Working through a nanobody against a BTB domain, one mutant at a time

The target is a BTB domain-containing protein from Pancrustacea, and the chain shown may be only one domain of it. BTB domains are well known as protein-protein interaction modules. The binder is a nanobody (VHH), and both chains are numbered sequentially as shown, so don't expect standard antibody numbering.

Target sequence: MGNDLREFCLRWNNHHNTLISVLDTLLMKERLVDVTLAAEGQFINVHRIVLFACSQYFEELLSQLPDKQAVVFLKDVQFVDLKALVDYMYRGEVNVSQDRLNIFLETAYALKIKGIALSG

Starting binder sequence: QVQLQESGGGLVQAGGSLRLSCVASGRISSSTMMVWFRQAPGKERKFVAAISDKRTVDAESVKGRFTISRDNAKNTVHLQMNSLKPEDTAVYYCHSENSDTDDEYWGKGTQVTVSS

Predicted complex (target, then binder):
């Protein structure tokens, strides 16, 4: 191998799980939040970076805004579906009742949420 | 790499029926959801129906009229459209997304025109 330039791999096996857990904690404690999502007169404070990562709709919308607190009013979105989508974006899964699944999916696709799948 | 090809579109009178097909070439796994969307002229593409190995979901506007189904042996998804209305006129797109890889694919669409 090389003589003077040997490299060593340091690996944090639980890295992405730790980061995801931290983001969930920040959501629940409302720390570092920089976007407010509003539907039906109710609000959820969230992180721009999570919206960017999970939704092409929010990526396009928010990339036009400076790094300031933003309020996004979501026309024709029910708050129950918005809350479920936020849970999905932060945790990668959410339970949705059968009677609301079609409305949830219509909302998710309108907001171009990534990775939508039905698991058994 | 997955390629999707829709067929079965056409002109039909209101109240009539059409059956759309989407043939996938390439790997389709249990993590893949197959979805029909439609796009009317000047409007955004909208969800119509989705199927995974275990469940189907229909948009409210088509519930009871459209049925999505899957033939895994032929790697094909169908959309049976009954009781068609002029507002169903759109280009219908087949879409697949794999939740394990985030790979997604779109077909080129098939035109459905419903005359009154």
């Amino acid at each position: 191998m090389g003589n003077d330039l040997r490299e060593f791999c340091l690996r944090w096996n639980n890295h992405h799980n730790t980061l995801i857990s931290v983001l969930d904690t920040l959501l629940m404690k409302e720390r570092l939040v920089d976007v407010t999502l509003a539907a039906e007169g109710q609000f959820i404070n969230v992180h721009r970076i999570v919206l960017f990562a999970c939704s092409q709709y929010f990526e396009e919308l928010l990339s036009q805004l400076p790094d300031k607190q933003a309020v996004v009013f979501l026309k024709d979105v029910q708050f129950v579906d918005l809350k479920a989508l936020v849970d999905y974006m932060y945790r990668g899964e959410v339970n949705v009742s059968q009677d609301r699944l079609n409305i949830f999916l219509e909302t998710a696709y309108a907001l171009k949420i990534k990775g939508i799948a039905l698991s058994g | 790499q997955v390629q999707l090809q829709e067929s079965g579109g056409g002109l039909v009178q209101a109240g009539g029926s059409l059956r759309l097909s989407c043939v996938a070439s390439g790997r389709i796994s249990s993590s893949t959801m197959m979805v029909w969307f439609r796009q009317a002229p000047g409007k955004e593409r909208k969800f119509v129906a989705a199927i995974s190995d275990k469940r189907t979901v229909d948009a409210e506007s088509v519930k009871g009229r459209f049925t999505i189904s899957r033939d895994n042996a032929k790697n094909t998804v169908h959309l049976q459209m009954n009781s068609l209305k002029p507002e169903d006129t759109a280009v219908y797109y087949c879409h697949s997304e794999n939740s394990d890889t985030d790979d997604e694919y779109w077909g080129k669409g098939t035109q459905v025109t419903v005359s009154s």

Every structure and binding verdict here is computed; nothing was measured.

The site lies near the end of the target chain shown. One part is helical: Leu101, Asn102, Ile103, Leu105, Glu106 and Tyr109. The other is a loop running from Gly115 to Gly120. In the starting model, binder Met33 (CDR1) covers target Ile116, Ala117 and Leu118, while Ser52 (CDR2) sits against Leu118. Binder Val57 (CDR2) nestles among Leu101, Asn102 and Leu105, and the Asp58 backbone hydrogen-bonds to Asn102. Framework Phe37 and Phe47 and CDR1 Val35 contact Tyr109. In CDR3, the Glu97 side chain hydrogen-bonds to the backbone of Gly115. Below, "the parent" means the best design so far.

The first mutant combines Ser31→Met, Val57→Leu and Ser99→Leu. With these in place, the binder is predicted to fall far behind the parent, which stays. Val57 had a snug place by Leu101, Asn102 and Leu105, Ser99 only brushed Gly115 and Ala117, and Ser31 had no steady contact. The mutant gives no trustworthy model to compare. Perhaps the larger Leu57 fits poorly, but the three changes can't be separated.

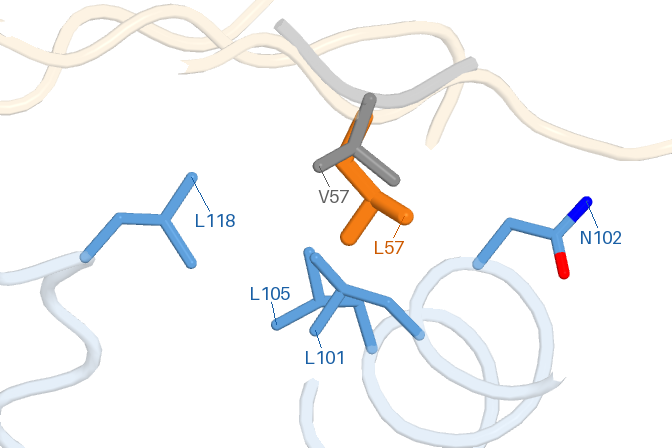
Close-up of Val57→Leu laid onto the earlier design's pose, with the old side chain gray, the new one orange, and target residues Leu101, Asn102, Leu105 and Leu118 blue. Here and below, any dashes link polar atoms that lie close in one sampled model; a bond that most other predictions lack is treated as absent in the text.

Next come Lys54→Tyr and Val57→Ile, both in CDR2. Predicted affinity: a large decline from the parent, which is kept. Lys54 had no steady contact to lose, whereas Val57 had its helix contacts. Again the new arrangement can't be read reliably. Isoleucine is greasy like valine but bigger, so crowding is a possible reason, with Tyr54 an equally open suspect.

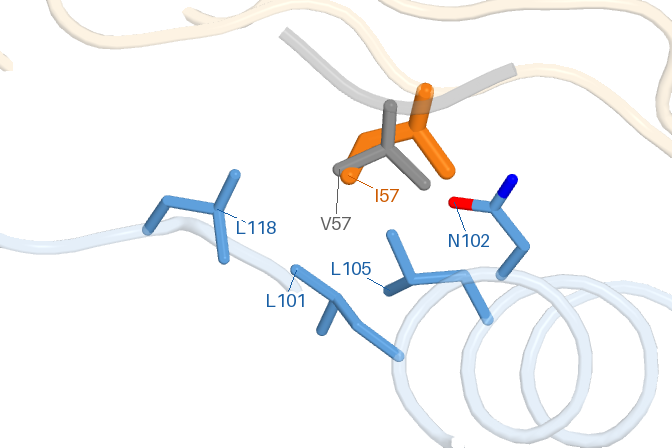
Close-up of Val57→Ile, with target residues Leu101, Asn102, Leu105 and Leu118.

The next mutant carries Met33→Leu, Ser52→Gly and Arg55→Tyr. Predicted binding is stronger, and this becomes the parent. Leu33 keeps Met33's contacts with Ile116, Ala117 and Leu118. Gly52 gives up the touch on Leu118, but Tyr55 now rests firmly against that residue, where Arg55 had made only light contact with the loop. The Ser31 backbone also gains a hydrogen bond with the Leu118 backbone. An aromatic ring suits a greasy leucine, which may help, though the mutations were not tested apart.

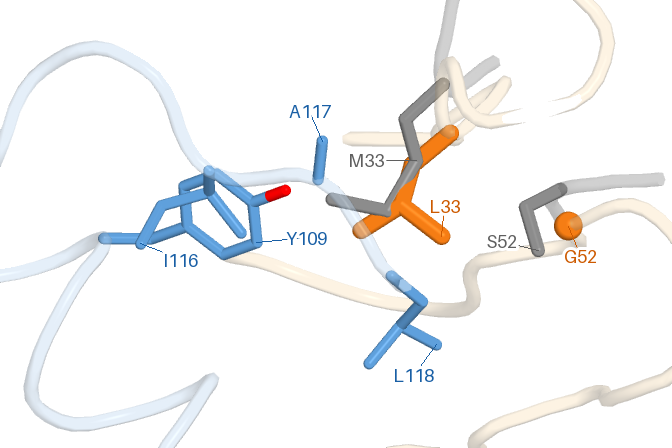
Close-up of Met33→Leu and Ser52→Gly, with target residues Tyr109, Ile116, Ala117 and Leu118.

Onto that parent go Leu33→Gln and Asp53→Phe. Together, these mutations are predicted to compromise affinity severely, so the parent stands. Leu33 had been packed against Ile116, Ala117 and Leu118; Asp53 had no steady partner. No dependable pose shows what replaces them. Swapping a greasy side chain for a polar one at a greasy contact is a plausible cost here, but Phe53 may share the blame.

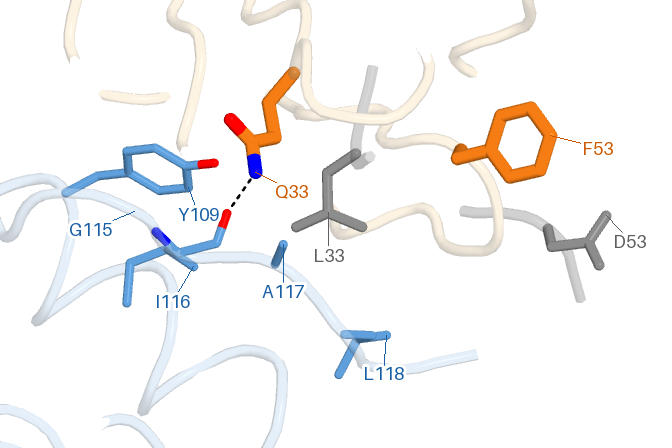
Close-up of Leu33→Gln and Asp53→Phe, with target residues Tyr109, Gly115, Ile116, Ala117 and Leu118.

Three CDR2 mutations follow: Gly52→Arg, Asp53→Phe and Tyr55→Arg. This mutant is predicted to associate far less readily than the parent, which is retained. Only Tyr55 had a steady contact, on Leu118. The model is too uncertain to show where the new side chains go. Two added arginines bring positive charge and bulk beside Leu33, which may be hard to accommodate, but the contacts can't confirm it.

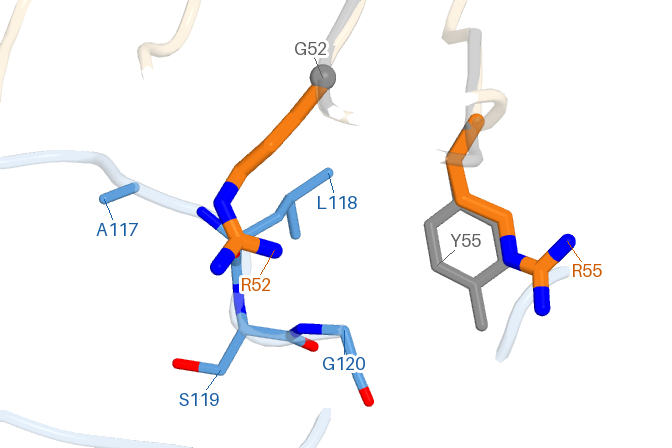
Close-up of Tyr55→Arg and Gly52→Arg laid onto the earlier design's pose, with target residues Ala117, Leu118, Ser119 and Gly120.

Now Leu33→Phe, Tyr55→Asn and Ser99→Thr. With these in place, the binder is expected to do far worse than the parent, which remains. Leu33 and Tyr55 both contacted Leu118, while Ser99 just grazed Ala117. No reliable interface emerges afterward. Asn55 is smaller and more polar than tyrosine, so weaker cover over Leu118 is one possible reason; bulky Phe33 is another candidate.

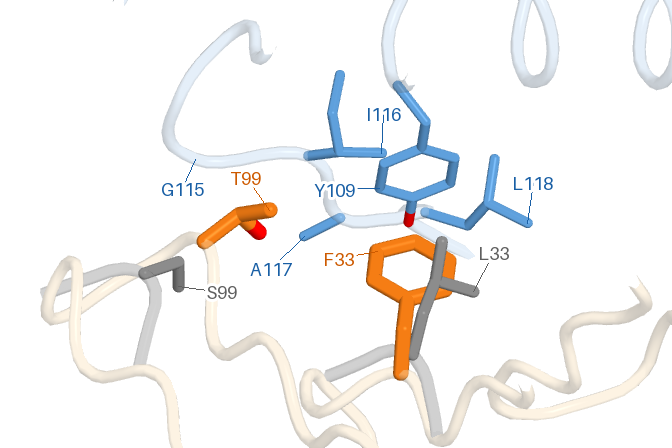
Close-up of Leu33→Phe and Ser99→Thr laid onto the earlier design's pose, with target residues Tyr109, Gly115, Ile116, Ala117 and Leu118.

The pair Asp53→Phe and Tyr55→Arg comes next, without a change at position 52. Predicted affinity: a clear decline from the parent, which is not replaced. This time the pose is readable. Arg55 still lies against Leu118, but Phe53 finds no steady contact, just like Asp53 before it. The backbone hydrogen bond between Ser31 and Leu118 disappears. A greasy ring without a partner gains little, which may be part of the story.

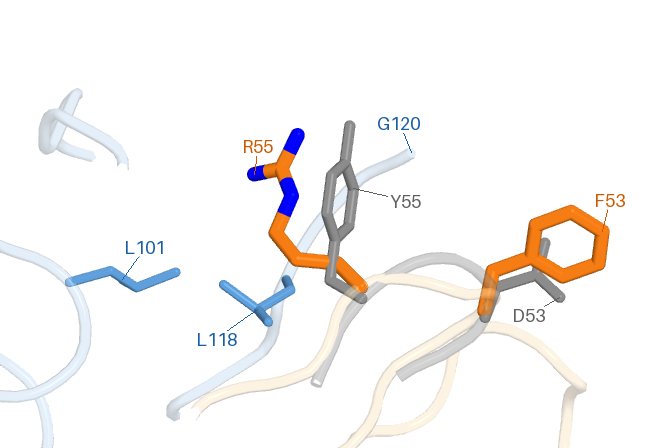
Close-up of Tyr55→Arg and Asp53→Phe, with target residues Leu101, Leu118 and Gly120.

Leu33→Asn, Glu97→Pro and Ser99→Ala are tried together. Binding is predicted to be much weaker, and the parent carries on. Leu33 had its loop packing and Glu97 its side-chain hydrogen bond to the Gly115 backbone; Ser99 contributed only a light touch on Ala117. The mutant's pose is unreliable. Proline's side chain cannot make Glu97's hydrogen bond, a likely loss, though Asn33 also removes greasy surface.

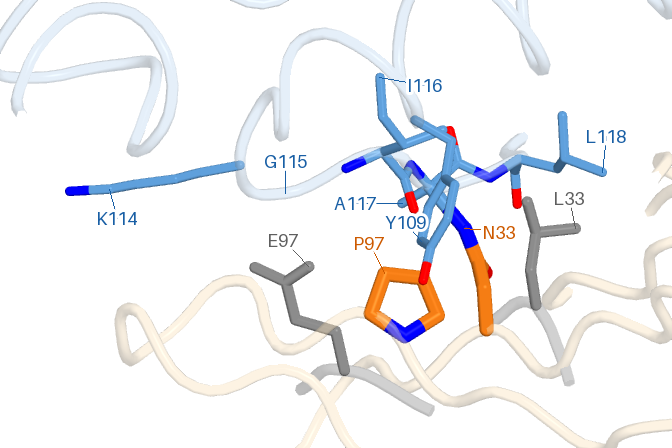
Close-up of Leu33→Asn and Glu97→Pro, with target residues Tyr109, Lys114, Gly115, Ile116, Ala117 and Leu118.

Leu33→Gln returns, now with Asp58→Asn. These mutations are predicted to compromise affinity plainly, and the parent holds. Gln33 swaps its greasy packing for side-chain hydrogen bonds to Tyr109 and the Ile116 backbone. Asn58 merely grazes Asn102, where the Asp58 backbone had a hydrogen bond, and Ser31 loses its bond with Leu118. The new polar contacts probably don't repay what is lost.

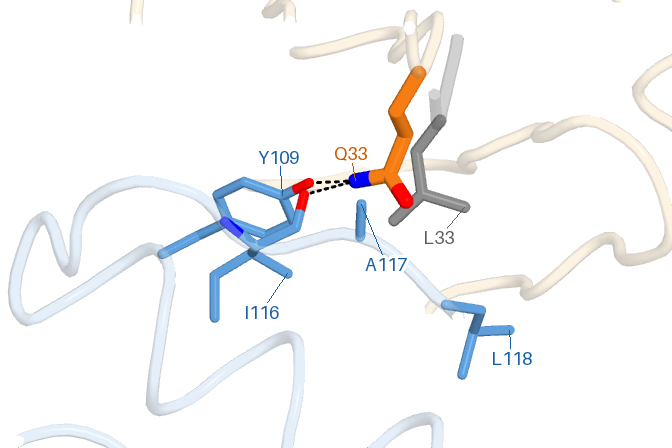
Close-up of Leu33→Gln, with target residues Tyr109, Ile116, Ala117 and Leu118.

Then Val35→Thr, Asp58→Tyr and Ala59→Ser. The mutant is predicted to associate far less readily than the parent, which is kept. Val35 had packed on Tyr109, Ala59 on Glu106, and the Asp58 backbone had bonded to Asn102. None of this can be traced in the uncertain new model. Tyr58 is much bulkier than aspartate and might disturb the helix side, but the other two changes are not excluded.

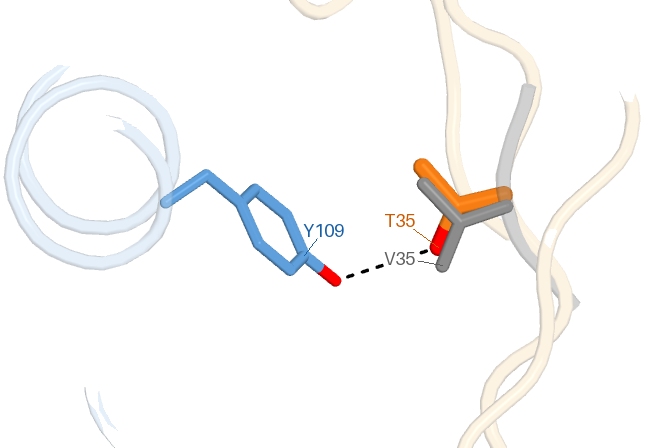
Close-up of Val35→Thr, with target residue Tyr109.

Leu33→Gln, Gly52→Arg and Tyr55→Arg are made together. With all three in place, the binder is predicted to outperform the parent, and it takes over that role. Gln33 hydrogen-bonds to Tyr109 and to the backbones of Ile116 and Leu118, while touching Ala117. Arg52 packs on Ala117 and Leu118 and hydrogen-bonds to the Leu118 backbone. Arg55 holds Leu118, and Val57 now reaches it too. The bonds from Ser31 to Leu118 and from Glu97 to Gly115 are lost. Long polar side chains can pair with exposed loop backbone, which likely outweighs those losses.

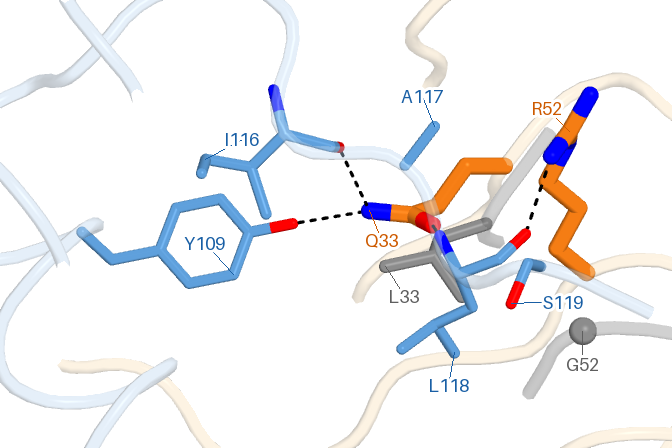
Close-up of Leu33→Gln and Gly52→Arg, with target residues Tyr109, Ile116, Ala117, Leu118 and Ser119.

Asp53→Phe and Asp58→Asn now go onto this new parent. Predicted affinity: an improvement, so both are carried forward. Asp53 had just brushed Gly120; Phe53 packs on Ser119 and Gly120. Asn58 keeps the backbone hydrogen bond to Asn102. The larger aromatic surface at 53 is the visible gain, but Asn58 came along with it, so the credit stays shared.

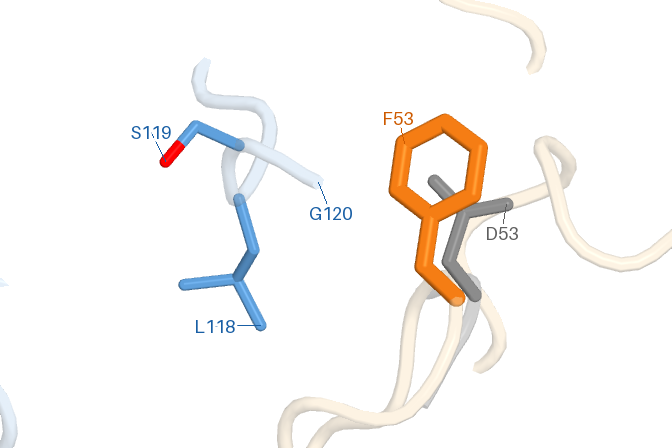
Close-up of Asp53→Phe, with target residues Leu118, Ser119 and Gly120.

Arg52→Asn, Val57→Gln and Ser99→His follow. Predicted binding is much weaker, leaving the parent in place. Arg52 had both packing and a hydrogen bond at Leu118, and Val57 touched Leu101, Asn102, Leu105 and Leu118. No solid pose shows their replacements at work. Polar Gln57 is a poor match for those leucines, a reasonable partial explanation, while the shorter Asn52 may also cost contact.

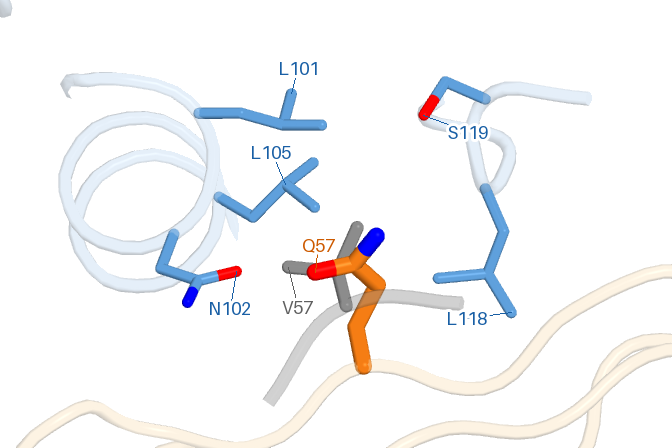
Close-up of Val57→Gln, with target residues Leu101, Asn102, Leu105, Leu118 and Ser119.

Phe53→Tyr is paired with Val57→Glu. These mutations are predicted to compromise affinity badly, and the parent survives. Phe53 had covered Ser119 and Gly120; Val57 was still among its leucines. The resulting interface can't be modelled with confidence. A negative charge facing leucines is probably unfavorable, whereas the effect of Tyr53 alone remains unknown.

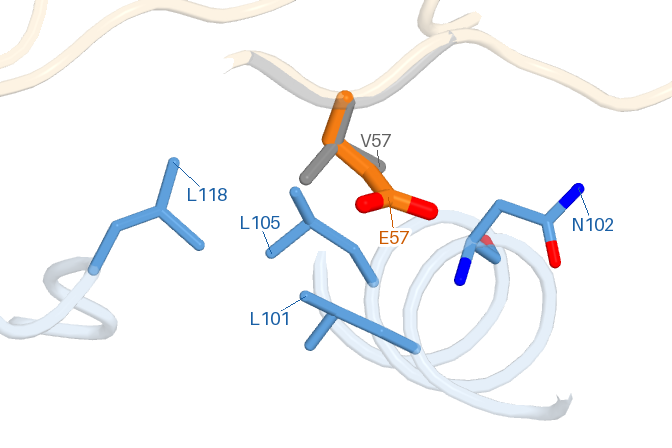
Close-up of Val57→Glu laid onto the earlier design's pose, with target residues Leu101, Asn102, Leu105 and Leu118.

Gln33→Met and Arg52→Ser restore the starting residues at both positions. This mutant is predicted to associate far less readily than the parent, which stays. Here the contacts are readable: Met33 packs on Ile116, Ala117 and Leu118, but Gln33's hydrogen bonds vanish, and Ser52 only skims Leu118. Phe53 lets go of Ser119 and Val57 of Leu118, while Glu97 trades Tyr109 for the Gly115 backbone. Losing polar anchors on the loop is the likely cost.

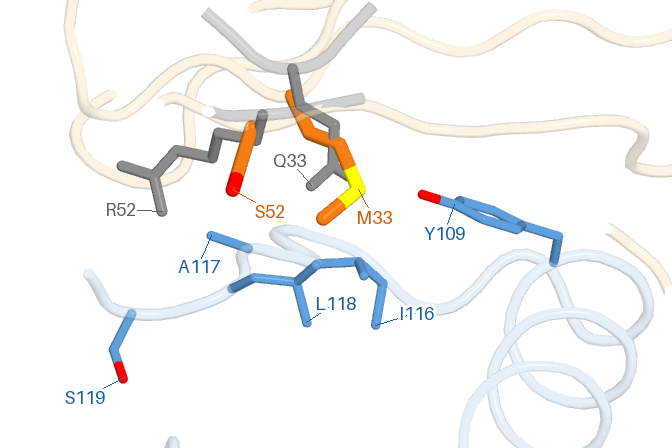
Close-up of Gln33→Met and Arg52→Ser, with target residues Tyr109, Ile116, Ala117, Leu118 and Ser119.

Another mutant has Phe53→Trp, Ser99→Trp and Asp102→His. With them in place, the binder is predicted to trail the parent by a wide margin, so nothing changes. Phe53 had packed on Ser119 and Gly120, while CDR3 residues Ser99 and Asp102 only touched Ala117 and Gly115 lightly. The new pose is not trustworthy. Two bulky tryptophans may simply be too large here, but which change matters is unclear.

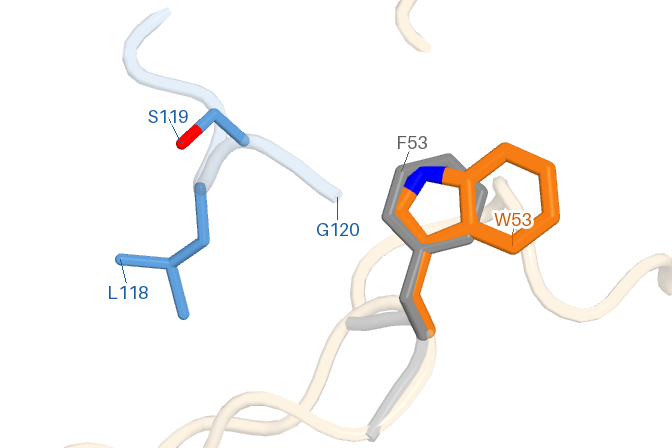
Close-up of Phe53→Trp laid onto the earlier design's pose, with target residues Leu118, Ser119 and Gly120.

Gln33→Arg and Ser99→Met are tested next. Predicted affinity: a large decline, and the parent is unchanged. Gln33 had bonded to Tyr109 and the Ile116 and Leu118 backbones; Ser99 had little contact beyond Ala117. No clear interface replaces this. Arg33 is longer and positively charged, so it may not fit Gln33's place, though Met99 could also contribute.

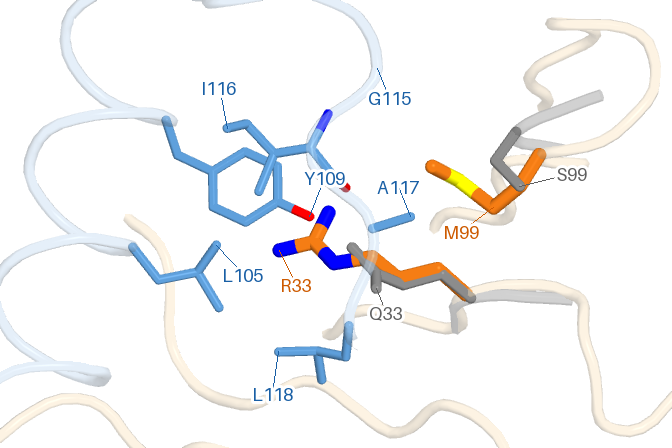
Close-up of Gln33→Arg and Ser99→Met laid onto the earlier design's pose, with target residues Leu105, Tyr109, Gly115, Ile116, Ala117 and Leu118.

That ends the series. The best design is the parent carrying Gln33, Arg52, Phe53, Arg55 and Asn58, predicted to bind far better than the start.

Final binder sequence: QVQLQESGGGLVQAGGSLRLSCVASGRISSSTQMVWFRQAPGKERKFVAAIRFKRTVNAESVKGRFTISRDNAKNTVHLQMNSLKPEDTAVYYCHSENSDTDDEYWGKGTQVTVSS

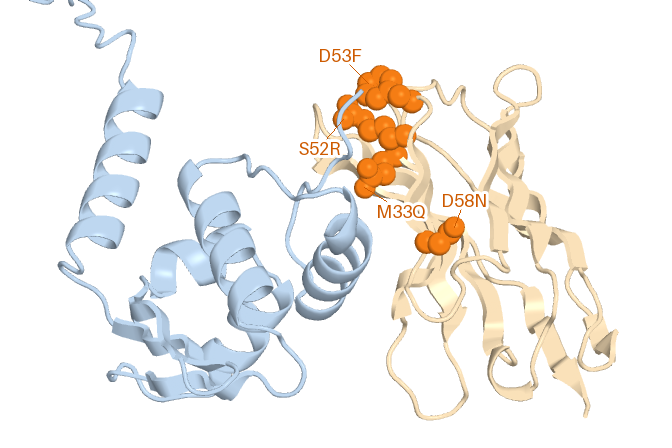
The whole final complex, with the target pale blue, the binder pale orange, and the side chains that differ from the start shown as orange spheres.

So what does this target seem to want? The predictions favor a greasy footing on the helix plus polar, loop-gripping side chains in CDR1 and CDR2. Keep Val35, Phe37 and Phe47 against Tyr109, and compact Val57 among the leucines: larger, polar and charged replacements at 57 all came with large predicted losses, though always alongside other mutations. Let the backbone at 58 reach Asn102; Asp or Asn can do this, but Asn58 lost that bond in one weaker mutant. Glu60 also supports the helix side, with hydrogen bonds to Asn102 and Glu106.

On the loop, position 33 depends on its neighbors. Gln33 is favored together with Arg52 and Arg55, yet it sat in losing mutants while Gly52 and Tyr55 were present. Arg52 likewise did poorly beside Leu33. At 55, Arg or Tyr can cover Leu118, and in the final model Arg55 also bonds to the Ser119 backbone. Phe53 pays off only once that arginine-rich setting exists, and Tyr or Trp there came with losses. Be wary of replacing Ser99: every attempt accompanied a large predicted decline, but never alone, and its faint contacts don't explain why. The broad lesson is to judge loop mutations as a set, because the same side chain can look poor or useful depending on what surrounds it.